Scientist: The target is a cupin from Mycobacterium, possibly a single domain of it: MLYASRSLPSISAGGGRLADLLDLVVAPGALRWAAIEYAPGAEFAMHHTDTVDFDVVLSGSVDLILDDGAHRLAVGDGVVITGVDHAWLAGPQGCRLSVLTIGASPPDA

The starting antibody Fv, numbered sequentially along its heavy (HC) and light (LC) chains, is: VH: EVQLLESGGGLVQPGGSLRLSCAASGFDFSRFAMSWVRQAPGKGLEWVSAIRYDGLKTYYADSVKGRFTISRDNSKNTLYLQMNSLRAEDTAVYYCARTRFFRPMTEKLWGRGTLVTVSS VL: QSVLTQPPSVSAAPGQKVTISCSGSSSNIGSNKVSWYQQLPGTAPKLLIYDNSKRASGIPDRFSGSKSGTSATLGITGLQTGDEADYYCGTWDSSTDEEVFGGGTKLTVL

A model of the two together, with the target as the first chain:
Amino acid sequence: MLYASRSLPSISAGGGRLADLLDLVVAPGALRWAAIEYAPGAEFAMHHTDTVDFDVVLSGSVDLILDDGAHRLAVGDGVVITGVDHAWLAGPQGCRLSVLTIGASPPDA
Amino acid sequence: EVQLLESGGGLVQPGGSLRLSCAASGFDFSRFAMSWVRQAPGKGLEWVSAIRYDGLKTYYADSVKGRFTISRDNSKNTLYLQMNSLRAEDTAVYYCARTRFFRPMTEKLWGRGTLVTVSS
Amino acid sequence: QSVLTQPPSVSAAPGQKVTISCSGSSSNIGSNKVSWYQQLPGTAPKLLIYDNSKRASGIPDRFSGSKSGTSATLGITGLQTGDEADYYCGTWDSSTDEEVFGGGTKLTVL
Repeated sequence: MLYASRSLPSISAGGGRLADLLDLVVAPGALRWAAIEYAPGAEFAMHHTDTVDFDVVLSGSVDLILDDGAHRLAVGDGVVITGVDHAWLAGPQGCRLSVLTIGASPPDA
Repeated sequence: EVQLLESGGGLVQPGGSLRLSCAASGFDFSRFAMSWVRQAPGKGLEWVSAIRYDGLKTYYADSVKGRFTISRDNSKNTLYLQMNSLRAEDTAVYYCARTRFFRPMTEKLWGRGTLVTVSS
Repeated sequence: QSVLTQPPSVSAAPGQKVTISCSGSSSNIGSNKVSWYQQLPGTAPKLLIYDNSKRASGIPDRFSGSKSGTSATLGITGLQTGDEADYYCGTWDSSTDEEVFGGGTKLTVL
């Protein structure tokens, strides 16, 4: 966990504490920034979230599976996932991702 | 336009072999999982086999394990099914199908099918 | 014997509504997304519904899908004679690592 906010970010008046950043829920307008590791060959099923995610591959590789199929991401590649259905397949050496998640409202029906 | 065209079907005796092909066009074949589904005359759909987009993971129905081998050549946009030790119950129309990721199976698009008849 | 259970047949008059059920288990419908396929006589199956309720491209909105627990439902309103076909549900079964289909439902438009 690199940064999190439960609401719109504000400038801190004092020093940061890791415990204050450990909340897994990302409400609309809130954000969370974390590093995530996937084991070699790990599969994560097709899903979506009400978030906009900014992902960067820090090590290894991962395939991002979208409606148009699989897309290999290597070290240094980034992607913005705007709440669309997606799946992951980690490469043969696994991967580590920087993931910035911004809470968003789903589009109106 | 997504197109899947199966070939290689025909009449074969029990114990024989056939190799089915499925030529793919209109999409980036190397980005999609592929599967074979069969339909015996007058019967429902029966899944046979699936292969991941990279060719490195394969799945088989119990009824065909050890007899059928699924493979793909992404450079030729072609899916294959090698069928050995054929039995009368393998008689069916064989469809090739495309999916995004074979678990969960979503958005299956079908070819036209090729008939395999196993009889003596 | 199909792993997913569908009624063997349903019928209704033109303009009416039908539903087609698909019953499974926690390892298939309960854990995985459901697709529905239409097979017109003498043709290959065609995707109608994927991800439980999303219509495939070109499918009119009188076709609908839903899932609850271990069951899925295909709804067809405004029935037309061209809707006479066999309808199959399909999903993945996580316990056997296989795709499974229902036995099919023959729709007759009277």

All structures and outcomes here come from computer prediction, with nothing measured in an assay.

The first trial combines HC Arg31Gly, Asp54Gln and Phe101Trp. What do the old residues touch?

Colleague: HC Arg31 lies along target Gly69, Ala70 and His71, hydrogen bonding to the latter two. HC Asp54 grazes target Leu89, and HC Phe101 rests against target Glu43 and Ile65. The predicted effect is negative. The antibody has no reliable placement, so no single change can be blamed.

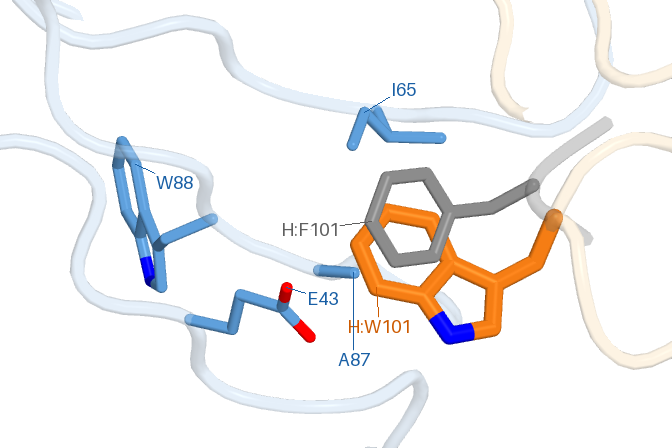
HC Phe101Trp near target Glu43, Ile65 and Ala87, with the old side chain gray, the new one orange and the target blue. These views use one predicted model apiece and draw its polar contacts as dashes; only those that persist from model to model count as bonds in the text.

Scientist: What about HC Phe101Tyr alone?

Colleague: That adds a hydroxyl to the CDR-H3 ring beside target Glu43 and Ile65. The score is about level. Tyrosine keeps the Ile65 contact but loses Glu43, suggesting that ring against hydrophobic side chain is the useful part.

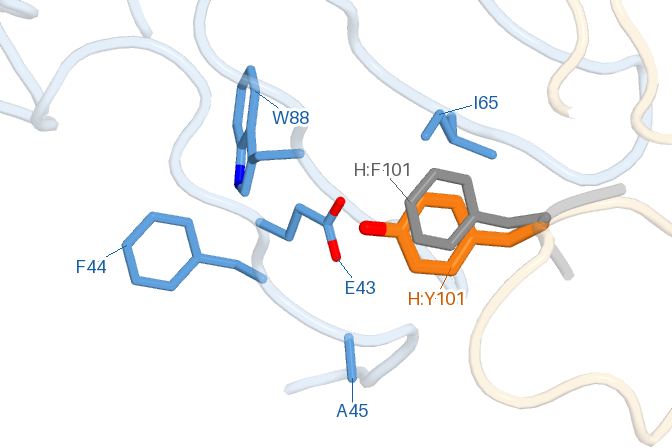
HC Phe101Tyr with target Glu43, Ala45 and Ile65.

Scientist: And HC Tyr53Trp, in CDR-H2?

Colleague: The tyrosine hydrogen bonds to target Asp63 and nestles among Ile65, Ala70 and Leu89. The change is expected to hurt. No dependable complex emerges, perhaps because tryptophan is bulkier and lacks the hydroxyl.

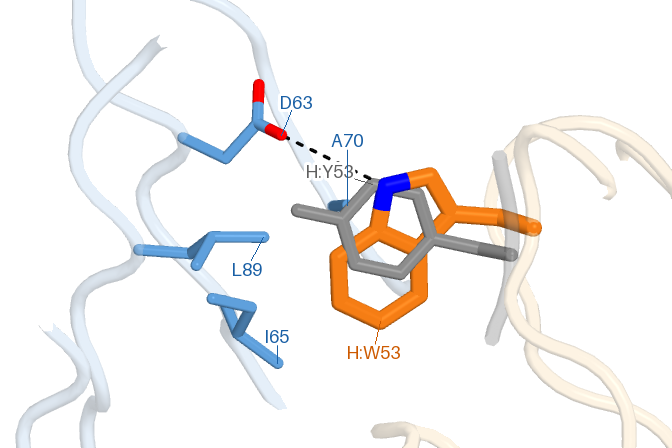
HC Tyr53Trp with target Asp63, Ile65, Ala70 and Leu89.

Scientist: Suppose we combine HC Lys57Ala, Arg100Tyr and Arg103Tyr.

Colleague: HC Lys57 and Arg103 form salt bridges with target Glu43, while HC Arg100 pairs with target Asp67 and touches Met46. This design is inferior by the score. Its placement is uncertain; stripping so much positive charge from opposite an acidic surface is a plausible cause.

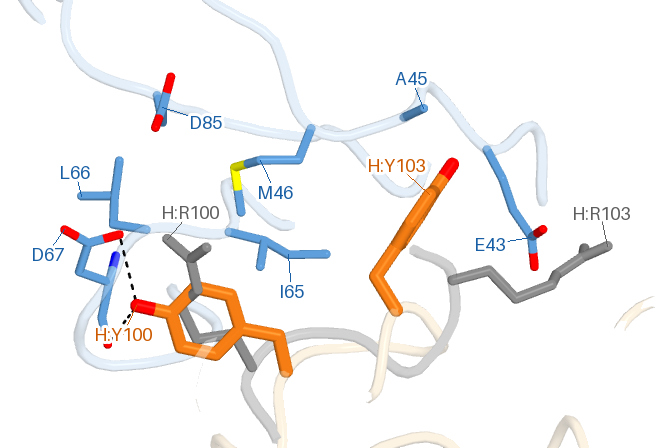
HC Arg100Tyr and Arg103Tyr near target Glu43, Met46 and Asp67.

Scientist: How about HC Arg31Asn and Arg100Asn with LC Val34Leu?

Colleague: The arginines hold the target's Gly69 to His71 stretch and Asp67, respectively; LC Val34 has no lasting contact. The predicted effect is negative. Without a trustworthy complex, the contacts cannot say why.

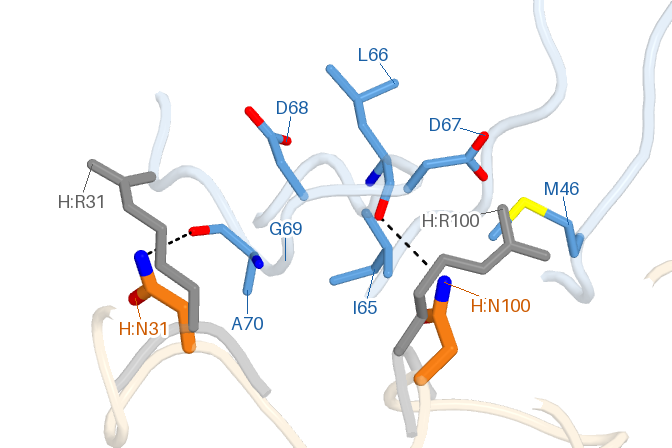
HC Arg31Asn and Arg100Asn near target Asp67, Gly69 and Ala70.

Scientist: What does HC Lys57Arg do?

Colleague: The lysine pairs with target Glu43. The predicted effect is neutral. Arginine makes the same salt bridge, so either positive side chain seems to serve.

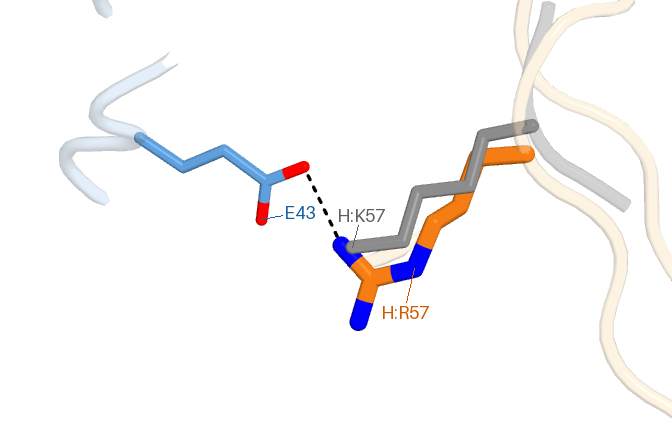
HC Lys57Arg with target Glu43.

Scientist: Next is HC Pro104Tyr with LC Asp51Lys.

Colleague: The proline touches target Met46, and the CDR-L2 aspartate sits near the like-charged target Asp85. The pair is expected to help and becomes the best design so far. HC Tyr104 meets target Ala45, and LC Lys51 bridges to target Asp67 and Asp85, although LC Lys54 loses its Asp85 pairing. Turning repulsion into attraction probably contributes, but the changes are not tested separately.

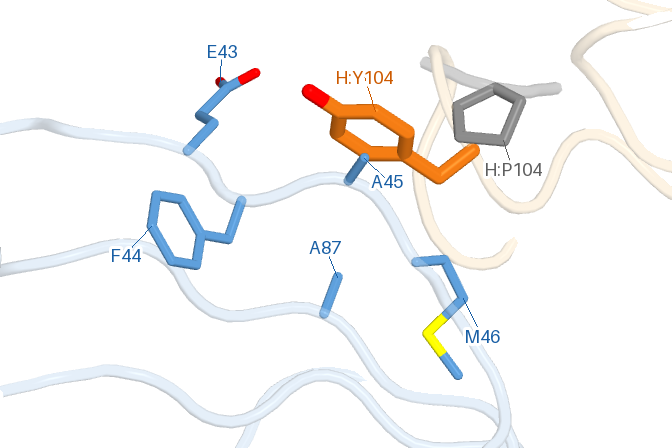
HC Pro104Tyr with target Ala45, Met46 and Ala87.

Scientist: On that design, what about HC Arg100Pro?

Colleague: The arginine leans on target Asp67 and forms a salt bridge with it. The score hardly moves, so the change is not kept. Proline retains the contact without the charge. The bridge may be dispensable with LC Lys51 also reaching that aspartate.

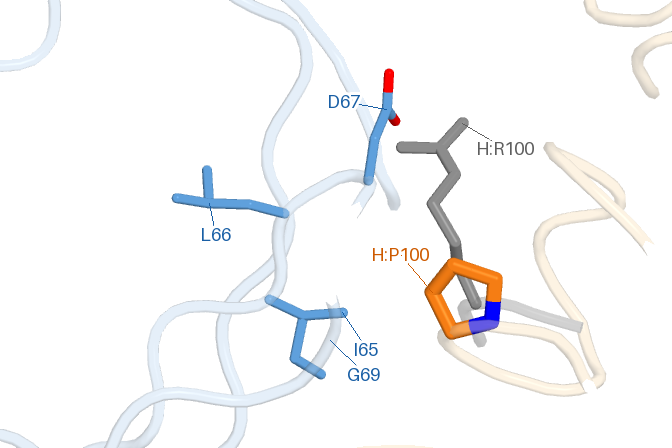
HC Arg100Pro with target Leu66, Asp67 and Gly69.

Scientist: And HC Arg31His with Phe101Leu?

Colleague: HC Arg31 still hydrogen bonds to target Ala70 and His71, and HC Phe101 now touches target Glu43, Ile65 and Ala87. The result is inferior by the score. No convincing arrangement is found; losing either the arginine's reach or the ring's broad face could be responsible.

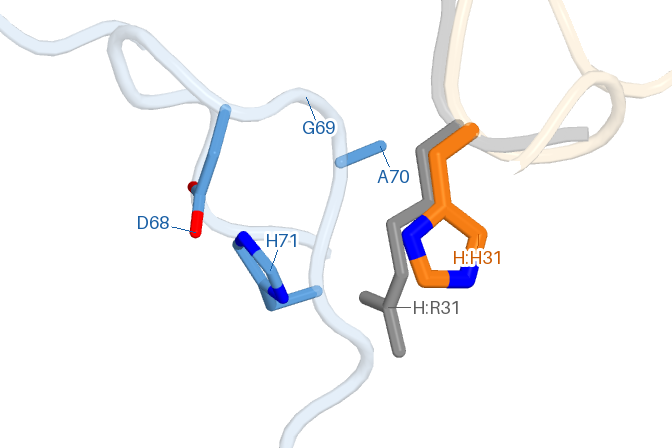
HC Arg31His with target Gly69, Ala70 and His71.

Scientist: What if HC Arg100Pro comes with HC Glu107Lys and LC Lys33Arg?

Colleague: HC Arg100 pairs with target Asp67, HC Glu107 has no stable partner, and LC Lys33 pairs with target Asp85. The predicted effect is positive, and all three carry forward. HC Pro100 and Lys107 touch target Asp67. LC Arg33 keeps the Asp85 bridge and adds a hydrogen bond to target His48, while HC Tyr104 gains hydrogen bonds to both aspartates. Proline alone is neutral, so the gain may come from arginine's extra bonding or from removing an acid near an acidic surface.

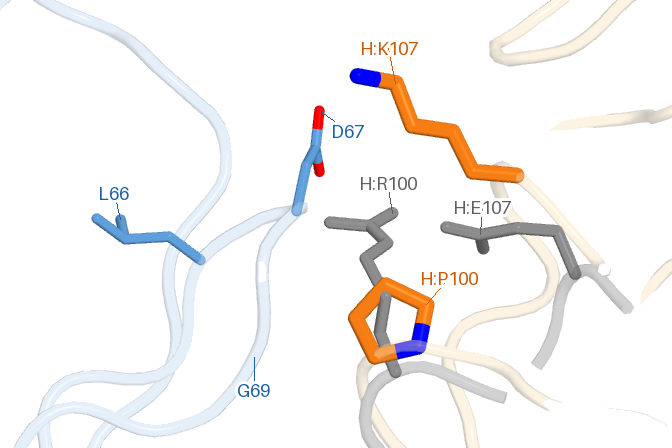
HC Arg100Pro and Glu107Lys with target Leu66, Asp67 and Gly69.

Scientist: How does HC Asp54Ser fare?

Colleague: The aspartate only brushes target Leu89. The change is expected to hurt. Serine makes no persistent contact, and the distant HC Tyr104 loses its hydrogen bonds to target Asp67 and Asp85. Local contacts don't explain this; the aspartate may support the shape of CDR-H2.

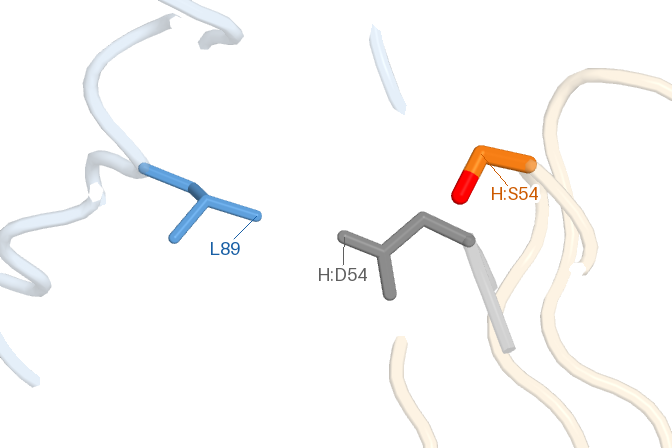
HC Asp54Ser with target Leu89.

Scientist: Then HC Arg31Tyr with Arg52Gly?

Colleague: HC Arg31 bonds to target Ala70 and His71, while HC Arg52 pairs with target Glu43 and lies against Leu89. The predicted effect is strongly negative. The antibody has no credible placement, possibly because two anchors are disturbed at once.

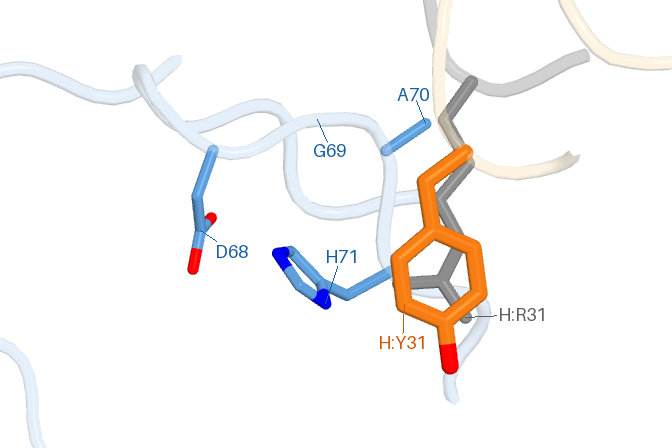
HC Arg31Tyr with target Gly69, Ala70 and His71.

Scientist: Consider HC Pro100Arg with LC Arg33Gln.

Colleague: The proline touches target Asp67, and the CDR-L1 arginine bonds to target His48 and Asp85. This is far inferior by the score. HC Arg100 regains its salt bridge, but LC Gln33 loses hold of the target and HC Tyr104 loses its aspartate hydrogen bonds. Since arginine and proline were earlier interchangeable at HC 100, the light-chain change is the likelier cause.

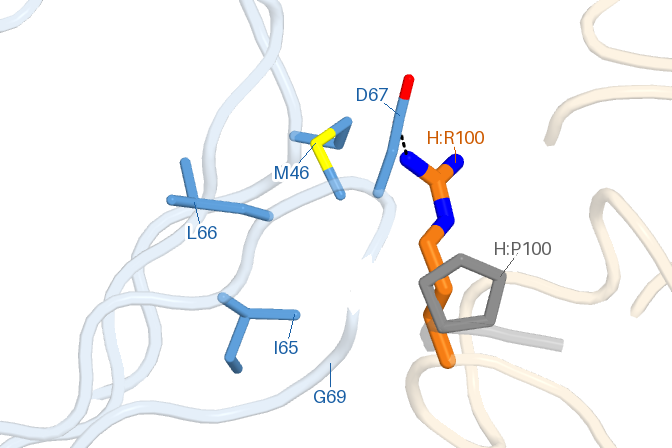
HC Pro100Arg with target Met46, Ile65 and Asp67.

Scientist: What about HC Asp54Tyr with Pro100Gln?

Colleague: The old residues skim target Leu89 and touch target Asp67, respectively. Together the changes are expected to hurt. HC Tyr54 reaches target Arg72 and HC Gln100 bonds to the backbone of target Asp67, but HC Arg52 and Tyr53 leave target Leu89, and HC Tyr104 loses its Asp67 hydrogen bond. The new contacts apparently cannot make up for that.

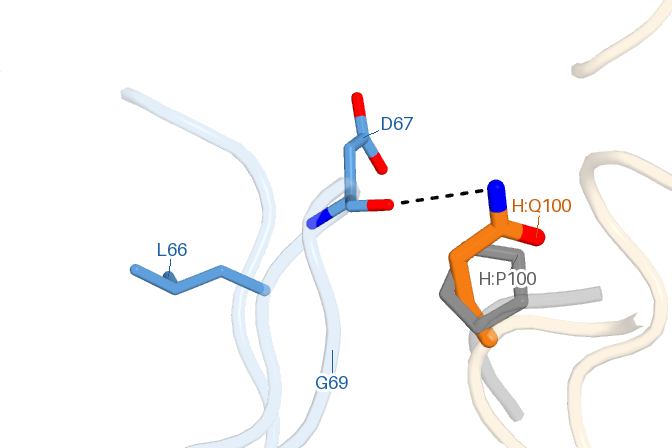
HC Pro100Gln with target Leu66, Asp67 and Gly69.

Scientist: And HC Tyr104Arg with LC Arg33Ser?

Colleague: The tyrosine lies against target Met46 and hydrogen bonds to Asp67 and Asp85; the arginine holds target His48 and Asp85. The predicted effect is negative. HC Arg104 touches target Met46 and bonds to its backbone without pairing with either aspartate, and LC Ser33 has no regular partner. Positive charge seems useful only where it is well placed.

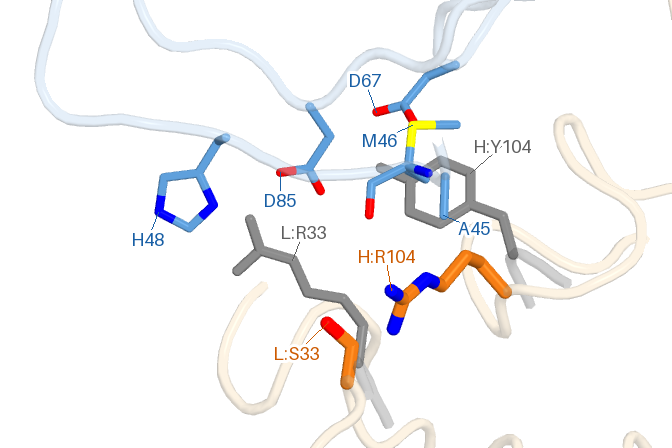
HC Tyr104Arg and LC Arg33Ser with target Met46, His48, Asp67 and Asp85.

Scientist: What happens with HC Lys107Tyr?

Colleague: The lysine touches target Asp67 without a salt bridge. Tyrosine is superior by the score and gives the best design so far. It makes no sustained contact itself, but HC Phe101 spreads onto target Ala45, Met46 and Ala87, while LC Lys51 loses its Asp67 bridge. The benefit is probably indirect, through how CDR-H3 sits.

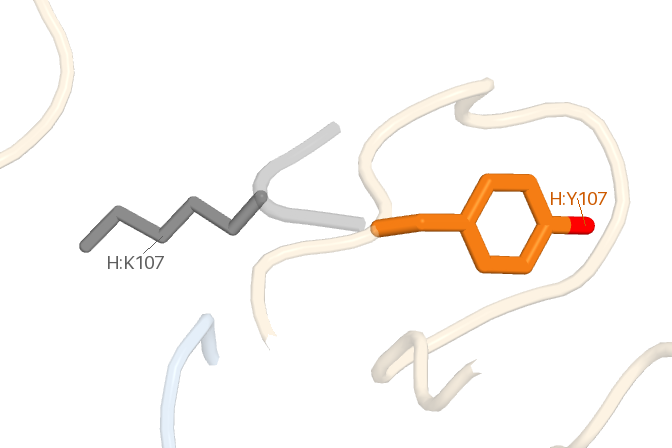
HC Lys107Tyr, with the old binder laid onto the new pose and no target residue near enough to draw.

Scientist: How about HC Phe101Trp with LC Arg33Tyr?

Colleague: HC Phe101 covers target Glu43, Ala45, Met46, Ile65 and Ala87, and LC Arg33 still holds target His48 and Asp85. The pair is expected to hurt badly. HC Trp101 keeps only Glu43 and Ile65, and LC Tyr33 just grazes target Met46 and Asp85. A poorly fitting ring and a lost salt bridge could both contribute.

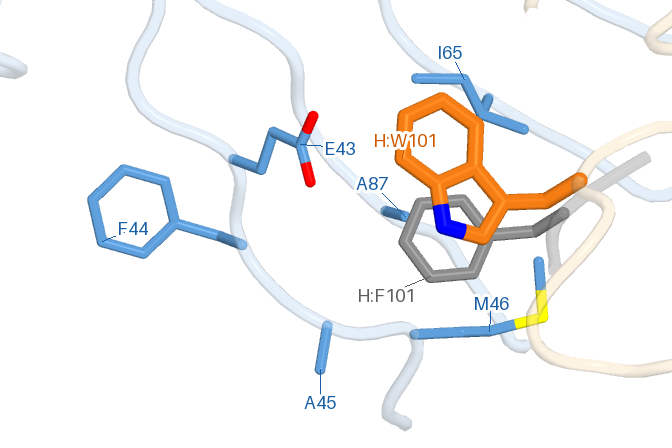
HC Phe101Trp with target Glu43, Ala45, Met46, Ile65 and Ala87.

Scientist: Which design is best overall?

Colleague: It carries HC Arg100Pro, Pro104Tyr and Glu107Tyr with LC Lys33Arg and Asp51Lys. It is far superior to the start by the score, with a moderately confident predicted interface.

Its sequence is: VH: EVQLLESGGGLVQPGGSLRLSCAASGFDFSRFAMSWVRQAPGKGLEWVSAIRYDGLKTYYADSVKGRFTISRDNSKNTLYLQMNSLRAEDTAVYYCARTPFFRYMTYKLWGRGTLVTVSS VL: QSVLTQPPSVSAAPGQKVTISCSGSSSNIGSNRVSWYQQLPGTAPKLLIYKNSKRASGIPDRFSGSKSGTSATLGITGLQTGDEADYYCGTWDSSTDEEVFGGGTKLTVL

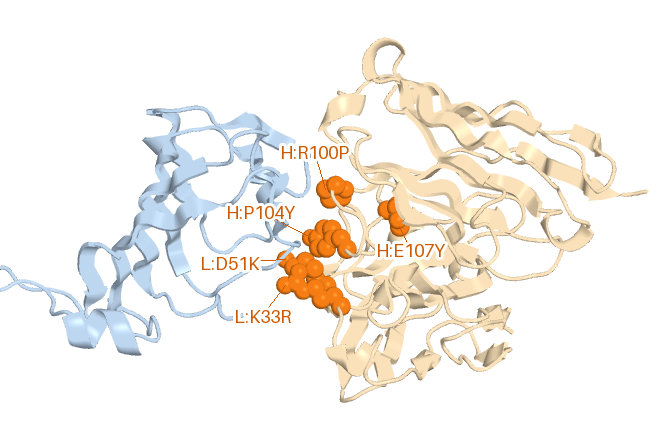
The whole final complex, target pale blue and binder pale orange, with side chains that differ from the start as orange spheres.

Scientist: So what does this target want from a binder?

Colleague: The predictions favor positive and hydrogen-bonding side chains around its acids. Target Asp85 takes LC Arg33 and Lys51, target Glu43 takes HC Arg52 and Arg103, and target Asp67 takes HC Lys108 and LC Tyr50, with HC Tyr104 linking both aspartates. They also favor aromatic rings on its hydrophobic patch: HC Phe101 over target Ala45, Met46, Ile65 and Ala87, and HC Tyr53 beside target Ile65 and Leu89, bonded to Asp63. HC Arg31 holds the target's Gly69 to His71 edge, HC 100 accepts proline, and tyrosine is preferred to lysine at HC 107.

They disfavor tryptophan at HC 53 and serine in place of HC Asp54. On the weaker evidence of combined changes, they also argue against an acid facing target Asp85, an uncharged residue at LC 33, tryptophan or leucine at HC 101, and replacing HC Arg31.